How can a small protein hold on to a surface that mixes greasy side chains with charges and exposed backbone? Nonpolar groups need covering, while polar groups that lose water need new partners. Our target is a PepSY domain-containing protein from Bacillaceae, and our binder is a 66-residue minibinder. All structures and binding outcomes here are computed predictions, not measurements.

Target: MNKVSTIKKHAVIKNHMYEYKINDTNCMIDIHFEMDGKGKLLYRVYVADDSGIFQTSSADPSKSKAVSKAIKKYTWMSM

Starting binder: QIPFPMRRLSLEELIEIARRVVKKVIEWRRNGGDEEEGEDIDQLFRNLKKADPRIAERLRELLAQQ

Computed backbone of the complex, before any changes:
Amino acid sequence: MNKVSTIKKHAVIKNHMYEYKINDTNCMIDIHFEMDGKGKLLYRVYVADDSGIFQTSSADPSKSKAVSKAIKKYTWMSM
Amino acid sequence: QIPFPMRRLSLEELIEIARRVVKKVIEWRRNGGDEEEGEDIDQLFRNLKKADPRIAERLRELLAQQ
Repeated sequence: MNKVSTIKKHAVIKNHMYEYKINDTNCMIDIHFEMDGKGKLLYRVYVADDSGIFQTSSADPSKSKAVSKAIKKYTWMSM
Repeated sequence: QIPFPMRRLSLEELIEIARRVVKKVIEWRRNGGDEEEGEDIDQLFRNLKKADPRIAERLRELLAQQ
């Protein structure tokens, strides 16, 4: 029998990137579909502009909730 | 981490961003220190520290005097 090695369950399975305007600023939205350390599937959404200062992320099993929360956090940070 | 290019900020841009962060902290304190906003402020300081650690440290010191 082959020995099964222990591998971290947290991994990024795929991602999609979008350009989006928030308060007339061009932003990148990067959506990662991930498996966390407990083996649960979730979406992690990153939002940033090119300054590097206004960037944040949120995660949720619901894609729409992860996106909405990340955009809300970025909007507040950058106002 | 977001894997796309970030532009190099001028000193003028960093100072303006720092002023905006200070205003947010002051407003946050006046508005009762909402916990969720406090986490976002902490993220702002982490991001600022990556961009310029000396400016980030100076701002934390100034705000601690308030």

Each trial alters the current lead, initially this starting binder. Swapped residues always belong to the binder.

Problem: In the binder's opening loop, Ile2 touches target Tyr46 and Ala48, and Arg7 salt-bridges target Asp50. In helix 2, Glu37 hydrogen-bonds to target Trp76. What follows from Ile2→Lys/Arg7→Tyr/Glu37→Gln?

Solution: The trio is predicted to be harmful, leaving no reliable pose. Lost nonpolar packing or charge pairing could be responsible.

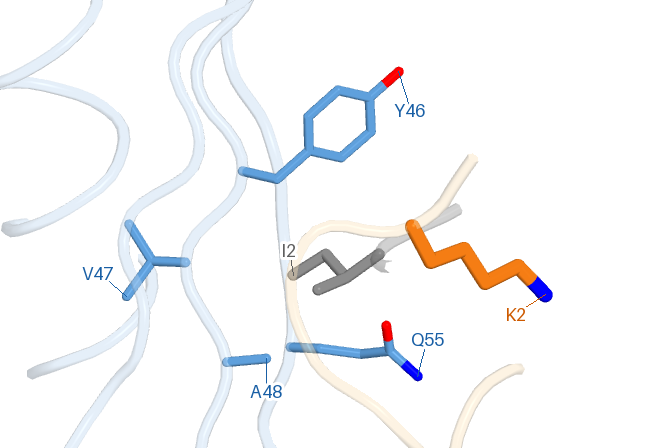
Ile2→Lys overlaid on the earlier pose near target Tyr46 and Ala48, with the old side chain gray, the new orange and target residues blue. Here and below, any dashes link polar atoms that lie close in one sampled model; the text counts only contacts that most of the models share.

Problem: Arg20 in helix 1 contacts target Phe54 and the Ser78 backbone. Leu44 in helix 2 meets target Ile53, Phe54 and Met77. How does Arg20→Glu/Leu44→Tyr fare?

Solution: It is predicted to be very harmful, and the pose becomes uncertain. Charge reversal or a hydroxyl in a greasy patch might explain it.

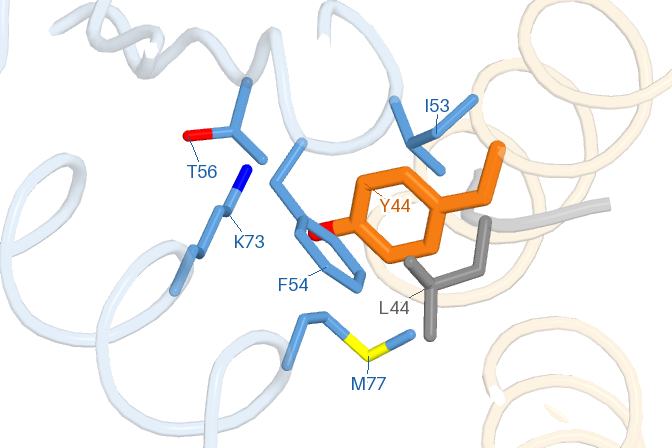
Leu44→Tyr beside target Ile53, Phe54 and Met77.

Problem: Loop residue Gln1 grazes target Tyr46, while Met6 rests on target Gly52. What about Gln1→Ser/Met6→Lys?

Solution: The pair is predicted to be harmless but offers no gain, so the current lead stays. Both contacts persist, lysine's hydrocarbon stem perhaps standing in for methionine.

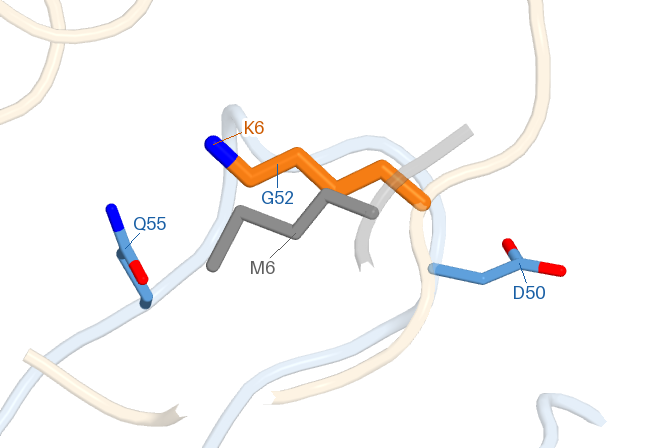
Met6→Lys near target Asp50 and Gly52.

Problem: Asn47 in helix 2 touches target Ile53 and Gln55 and hydrogen-bonds to the Ile53 backbone. What does Asn47→Val do?

Solution: This swap is predicted to be harmful. Valine keeps only the Ile53 packing, although binder Gln43 gains a bond to the target's Gln55 backbone. Valine's branching, awkward in helices, may contribute.

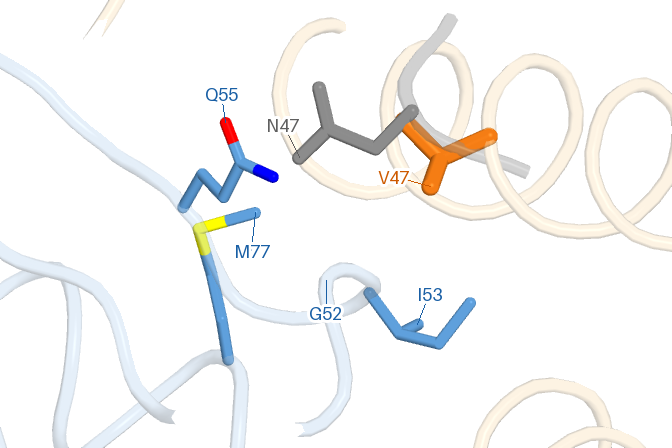
Asn47→Val beside target Ile53 and Gln55.

Problem: Arg7 holds target Asp50 through both charge and backbone. What happens with Arg7→Gln?

Solution: The change is predicted to be harmful. The backbone hydrogen bond and packing survive but the salt bridge goes, suggesting that the charge matters.

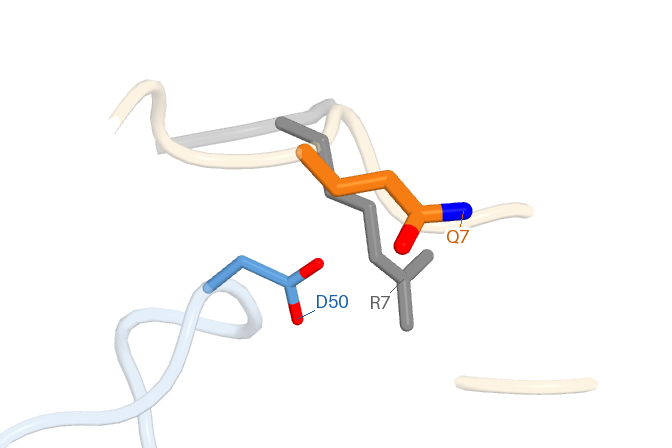
Arg7→Gln beside target Asp50.

Problem: Loop residue Phe4 covers target Met17, Met28 and Ala48, while Arg20 reaches target Phe54 and Ser78. Where does Phe4→Trp/Arg20→Tyr take us?

Solution: No dependable pose emerges from a pair predicted to be very harmful. Tryptophan may crowd the target's strands, or tyrosine may miss arginine's backbone bond.

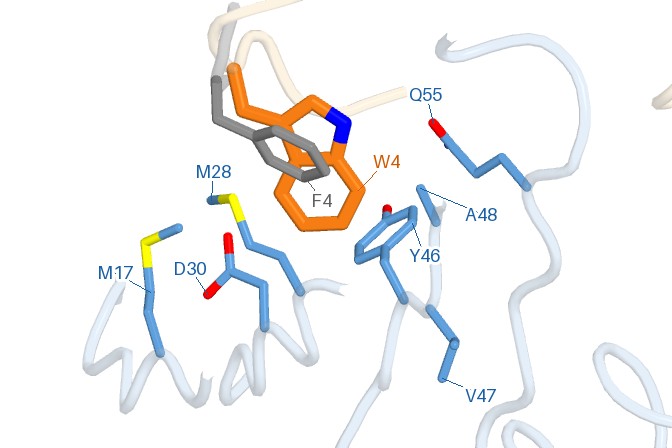
Phe4→Trp near target Met17, Met28 and Ala48.

Problem: Gln1 skims target Tyr46, loop residue Leu9 touches target Ser51, and Glu37 bonds to target Trp76. What of Gln1→Arg/Leu9→Pro/Glu37→Leu?

Solution: Together they are predicted to be severely harmful, with placement unresolved. Proline restricts the backbone and leucine's side chain cannot hydrogen-bond, but neither effect is isolated.

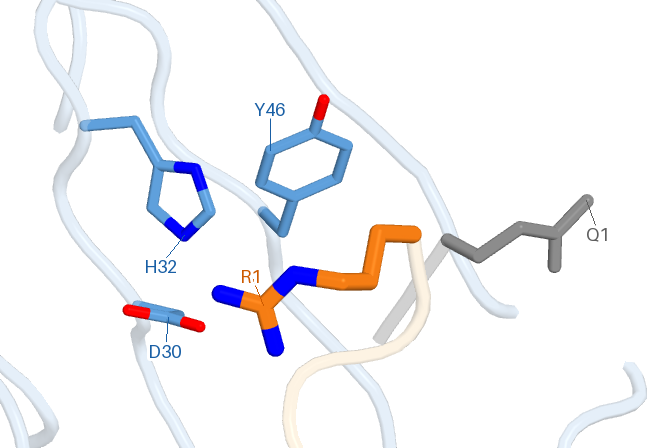
Gln1→Arg near target Asp30, His32 and Tyr46.

Problem: Phe4, Arg7 and Glu37 engage the target's strands, Asp50 and Trp76, respectively. How about Phe4→Leu/Arg7→Gln/Glu37→Ala?

Solution: This set is predicted to be very harmful and yields no trustworthy pose. Gln7 alone cost less, so the other swaps probably add damage.

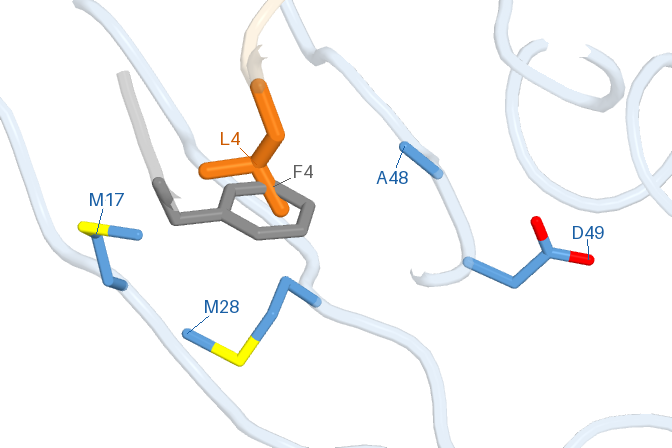
Phe4→Leu overlaid on the earlier pose near target Met17, Met28 and Ala48.

Problem: Asp42 in helix 2 makes no lasting target contact. What should we expect from Asp42→Gly?

Solution: The swap is predicted to be helpful and enters the current lead. Glycine makes no steady contact either, while binder Leu14 gains target Ile53 and binder Arg20 leaves target Phe54. These shifts do not clearly explain the gain.

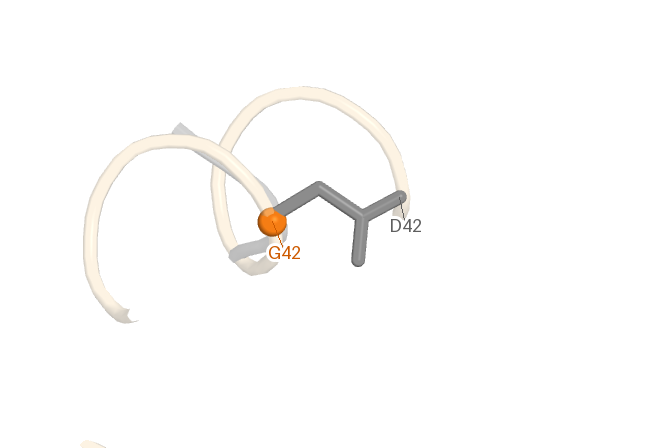
Asp42→Gly, with no target residue close enough to draw.

Problem: Gln1 now lacks steady contact, loop residue Pro5 brushes target Asp50, and Leu44 meets target Ile53, Phe54 and Met77. What comes of Gln1→Tyr/Pro5→Lys/Leu44→Phe?

Solution: The combination is predicted to be harmful. Phe44 adds target Gln55 and Thr56, but binder Asp40 loses target Trp76 and Met77. The ring may displace the helix, though the loop swaps could also matter.

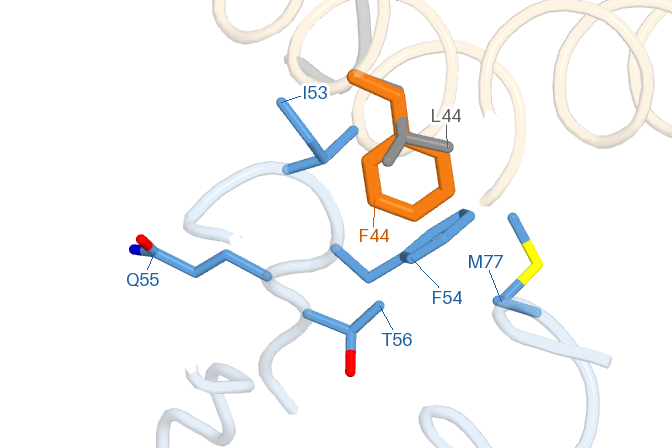
Leu44→Phe near target Ile53, Phe54 and Met77, with the old binder overlaid on the new pose.

Problem: Phe4 now touches target Cys27, Met28, Asp49 and Asp50, and Met6 touches target Asp50 and Gly52. Asp40 in helix 2 salt-bridges target Lys73 beside Trp76 and Met77. What does Phe4→Ile/Met6→Lys/Asp40→Met bring?

Solution: Predicted to be helpful, all three join the current lead. Ile4 has no steady contact and Lys6 only grazes Asp50, while Met40 lies against Lys73, Trp76 and Met77. Nonpolar cover may outweigh the salt bridge, but no swap earns sole credit.

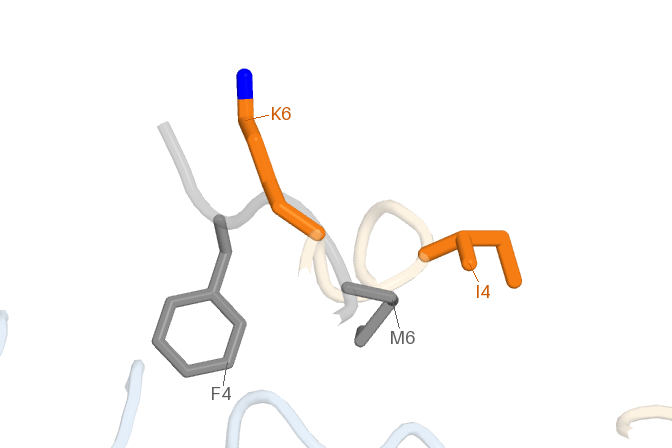
Phe4→Ile/Met6→Lys, with the old binder overlaid on the new pose and no target residue close enough to draw.

Problem: Loop residues Pro3 and Lys6 lightly touch target Met17 and Asp50, respectively, while Leu44 sits against target Ile53, Phe54 and Met77. What about Pro3→Ala/Lys6→Asn/Leu44→Lys?

Solution: The result is predicted to be very harmful, with no settled pose. Burying lysine's charge among nonpolar groups is a plausible cause.

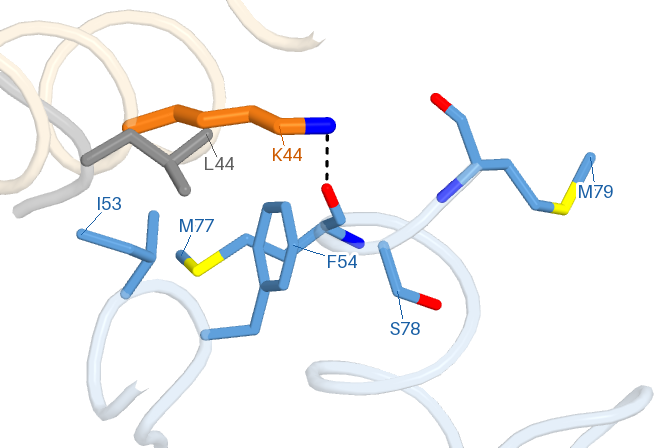
Leu44→Lys near target Ile53, Phe54 and Met77.

Problem: Along helix 2, Glu37 touches target Trp76, Asn47 bonds to target Ile53, and Ala51 barely reaches that isoleucine. How does Glu37→Thr/Asn47→Tyr/Ala51→Leu fare?

Solution: It is predicted to be strongly harmful. Tyr47 keeps the bond and adds target Phe54 and Gln55, and Leu51 meets Ile53. Yet Thr37 lets go of Trp76 and binder Leu14 loses Ile53, so added bulk may disturb neighboring contacts.

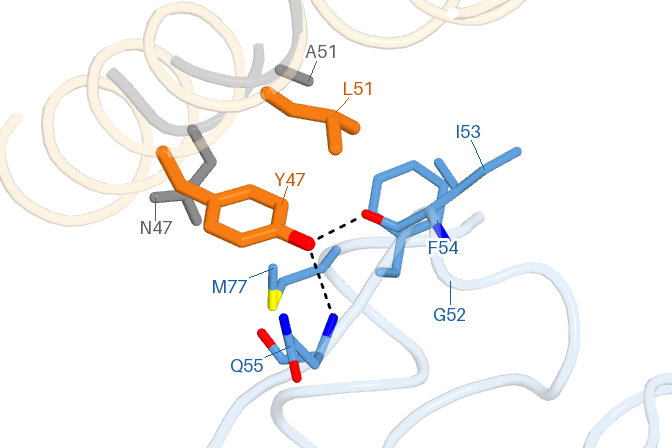
Asn47→Tyr/Ala51→Leu near target Ile53, Phe54 and Gln55, with the old binder overlaid on the new pose.

Problem: Lys6 just brushes target Asp50. What does Lys6→Gln do?

Solution: The swap is predicted to be harmless, without benefit, and Lys6 stays. Glutamine settles on target Gly52, suggesting that charge is optional here.

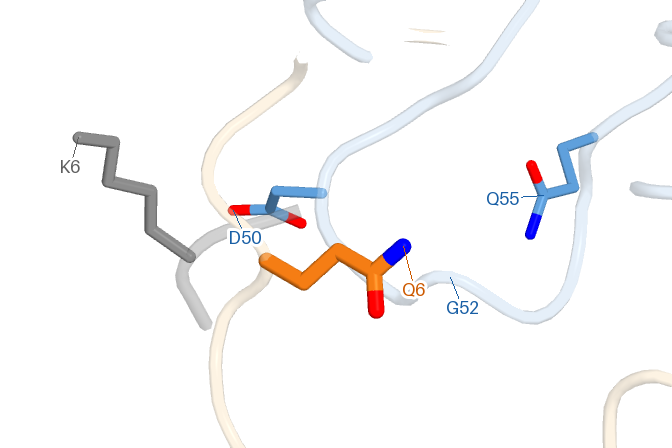
Lys6→Gln near target Asp50 and Gly52.

Problem: Pro5 skims target Asp50, while Asn47 and its helix neighbor Leu48 contact target Ile53. What follows from Pro5→Ser/Asn47→Leu/Leu48→Ile?

Solution: These swaps are predicted to be very harmful, leaving the pose in doubt. A looser loop or poorer fit around Ile53 could be to blame.

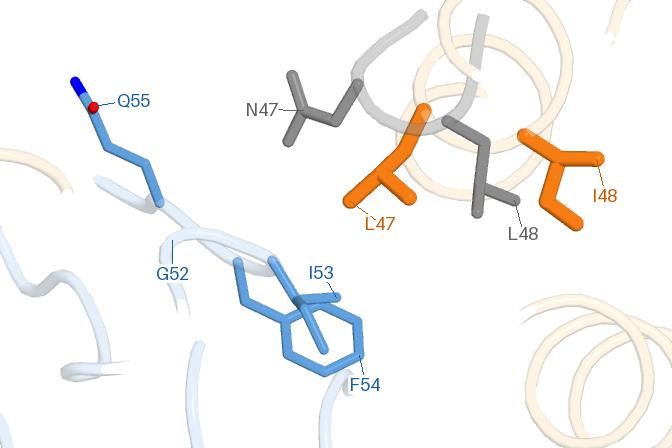
Asn47→Leu/Leu48→Ile beside target Ile53 and Phe54.

Problem: Gln1 grazes target Tyr46, and Asn47 still bonds to the target's Ile53 backbone. What about Gln1→Ser/Asn47→Ala?

Solution: The pair is predicted to be helpful and is kept. Ser1 brushes target Tyr46 and Gln55, and Ala47 touches Ile53 without the bond. Binder Ile2 gains target Asp30, and binder Gln43 bonds to the Gln55 backbone. Valine also produced that bond, so alanine's small, helix-friendly shape may be the difference, though serine could contribute.

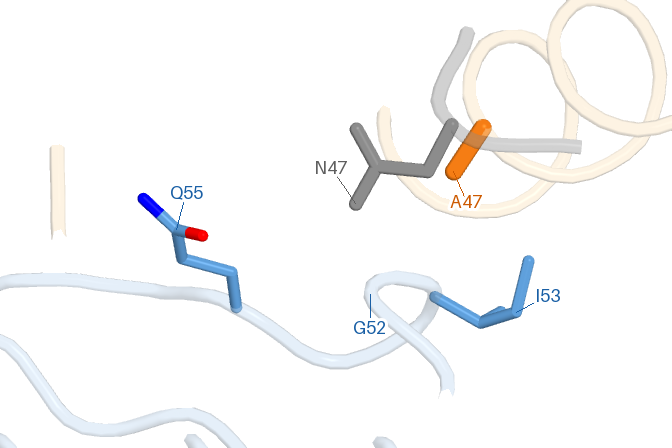
Asn47→Ala beside target Gly52, Ile53 and Gln55.

The best design thus carries Gln1→Ser/Phe4→Ile/Met6→Lys/Asp40→Met/Asp42→Gly/Asn47→Ala and is predicted to bind far better than the start.

Final binder: SIPIPKRRLSLEELIEIARRVVKKVIEWRRNGGDEEEGEMIGQLFRALKKADPRIAERLRELLAQQ

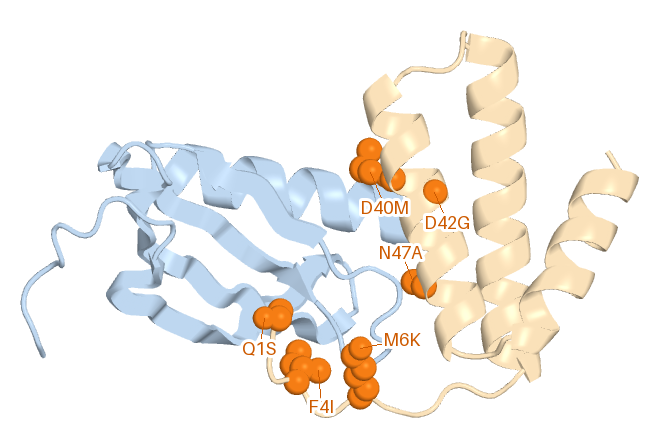
The final complex, with the target pale blue, the binder pale orange and side chains that differ from the start as orange spheres.

So what does this target want? The predictions favor nonpolar cover with selected polar anchors. In the final model, binder Ile2 and Ile4 cover the target's strands around Met28 and Ala48. Binder Leu14, Ile17, Ala47 and Leu48 surround target Ile53, and Leu44 meets target Phe54 and Met77. Binder Glu37, Met40 and Ile41 rest on target Trp76. Arg7 supplies a positive charge for target Asp50, while binder Arg20, Lys24 and Gln43 hydrogen-bond to the target's backbone.

The predictions also favor glycine at binder position 42, for unclear reasons, and a small residue at 47, while tolerating several long side chains at 6. They argue against neutralizing Arg7 or placing valine at 47. More tentatively, since these swaps came in groups, they discourage rings or charge at 44, larger residues at 47, and replacing Arg20 or Glu37.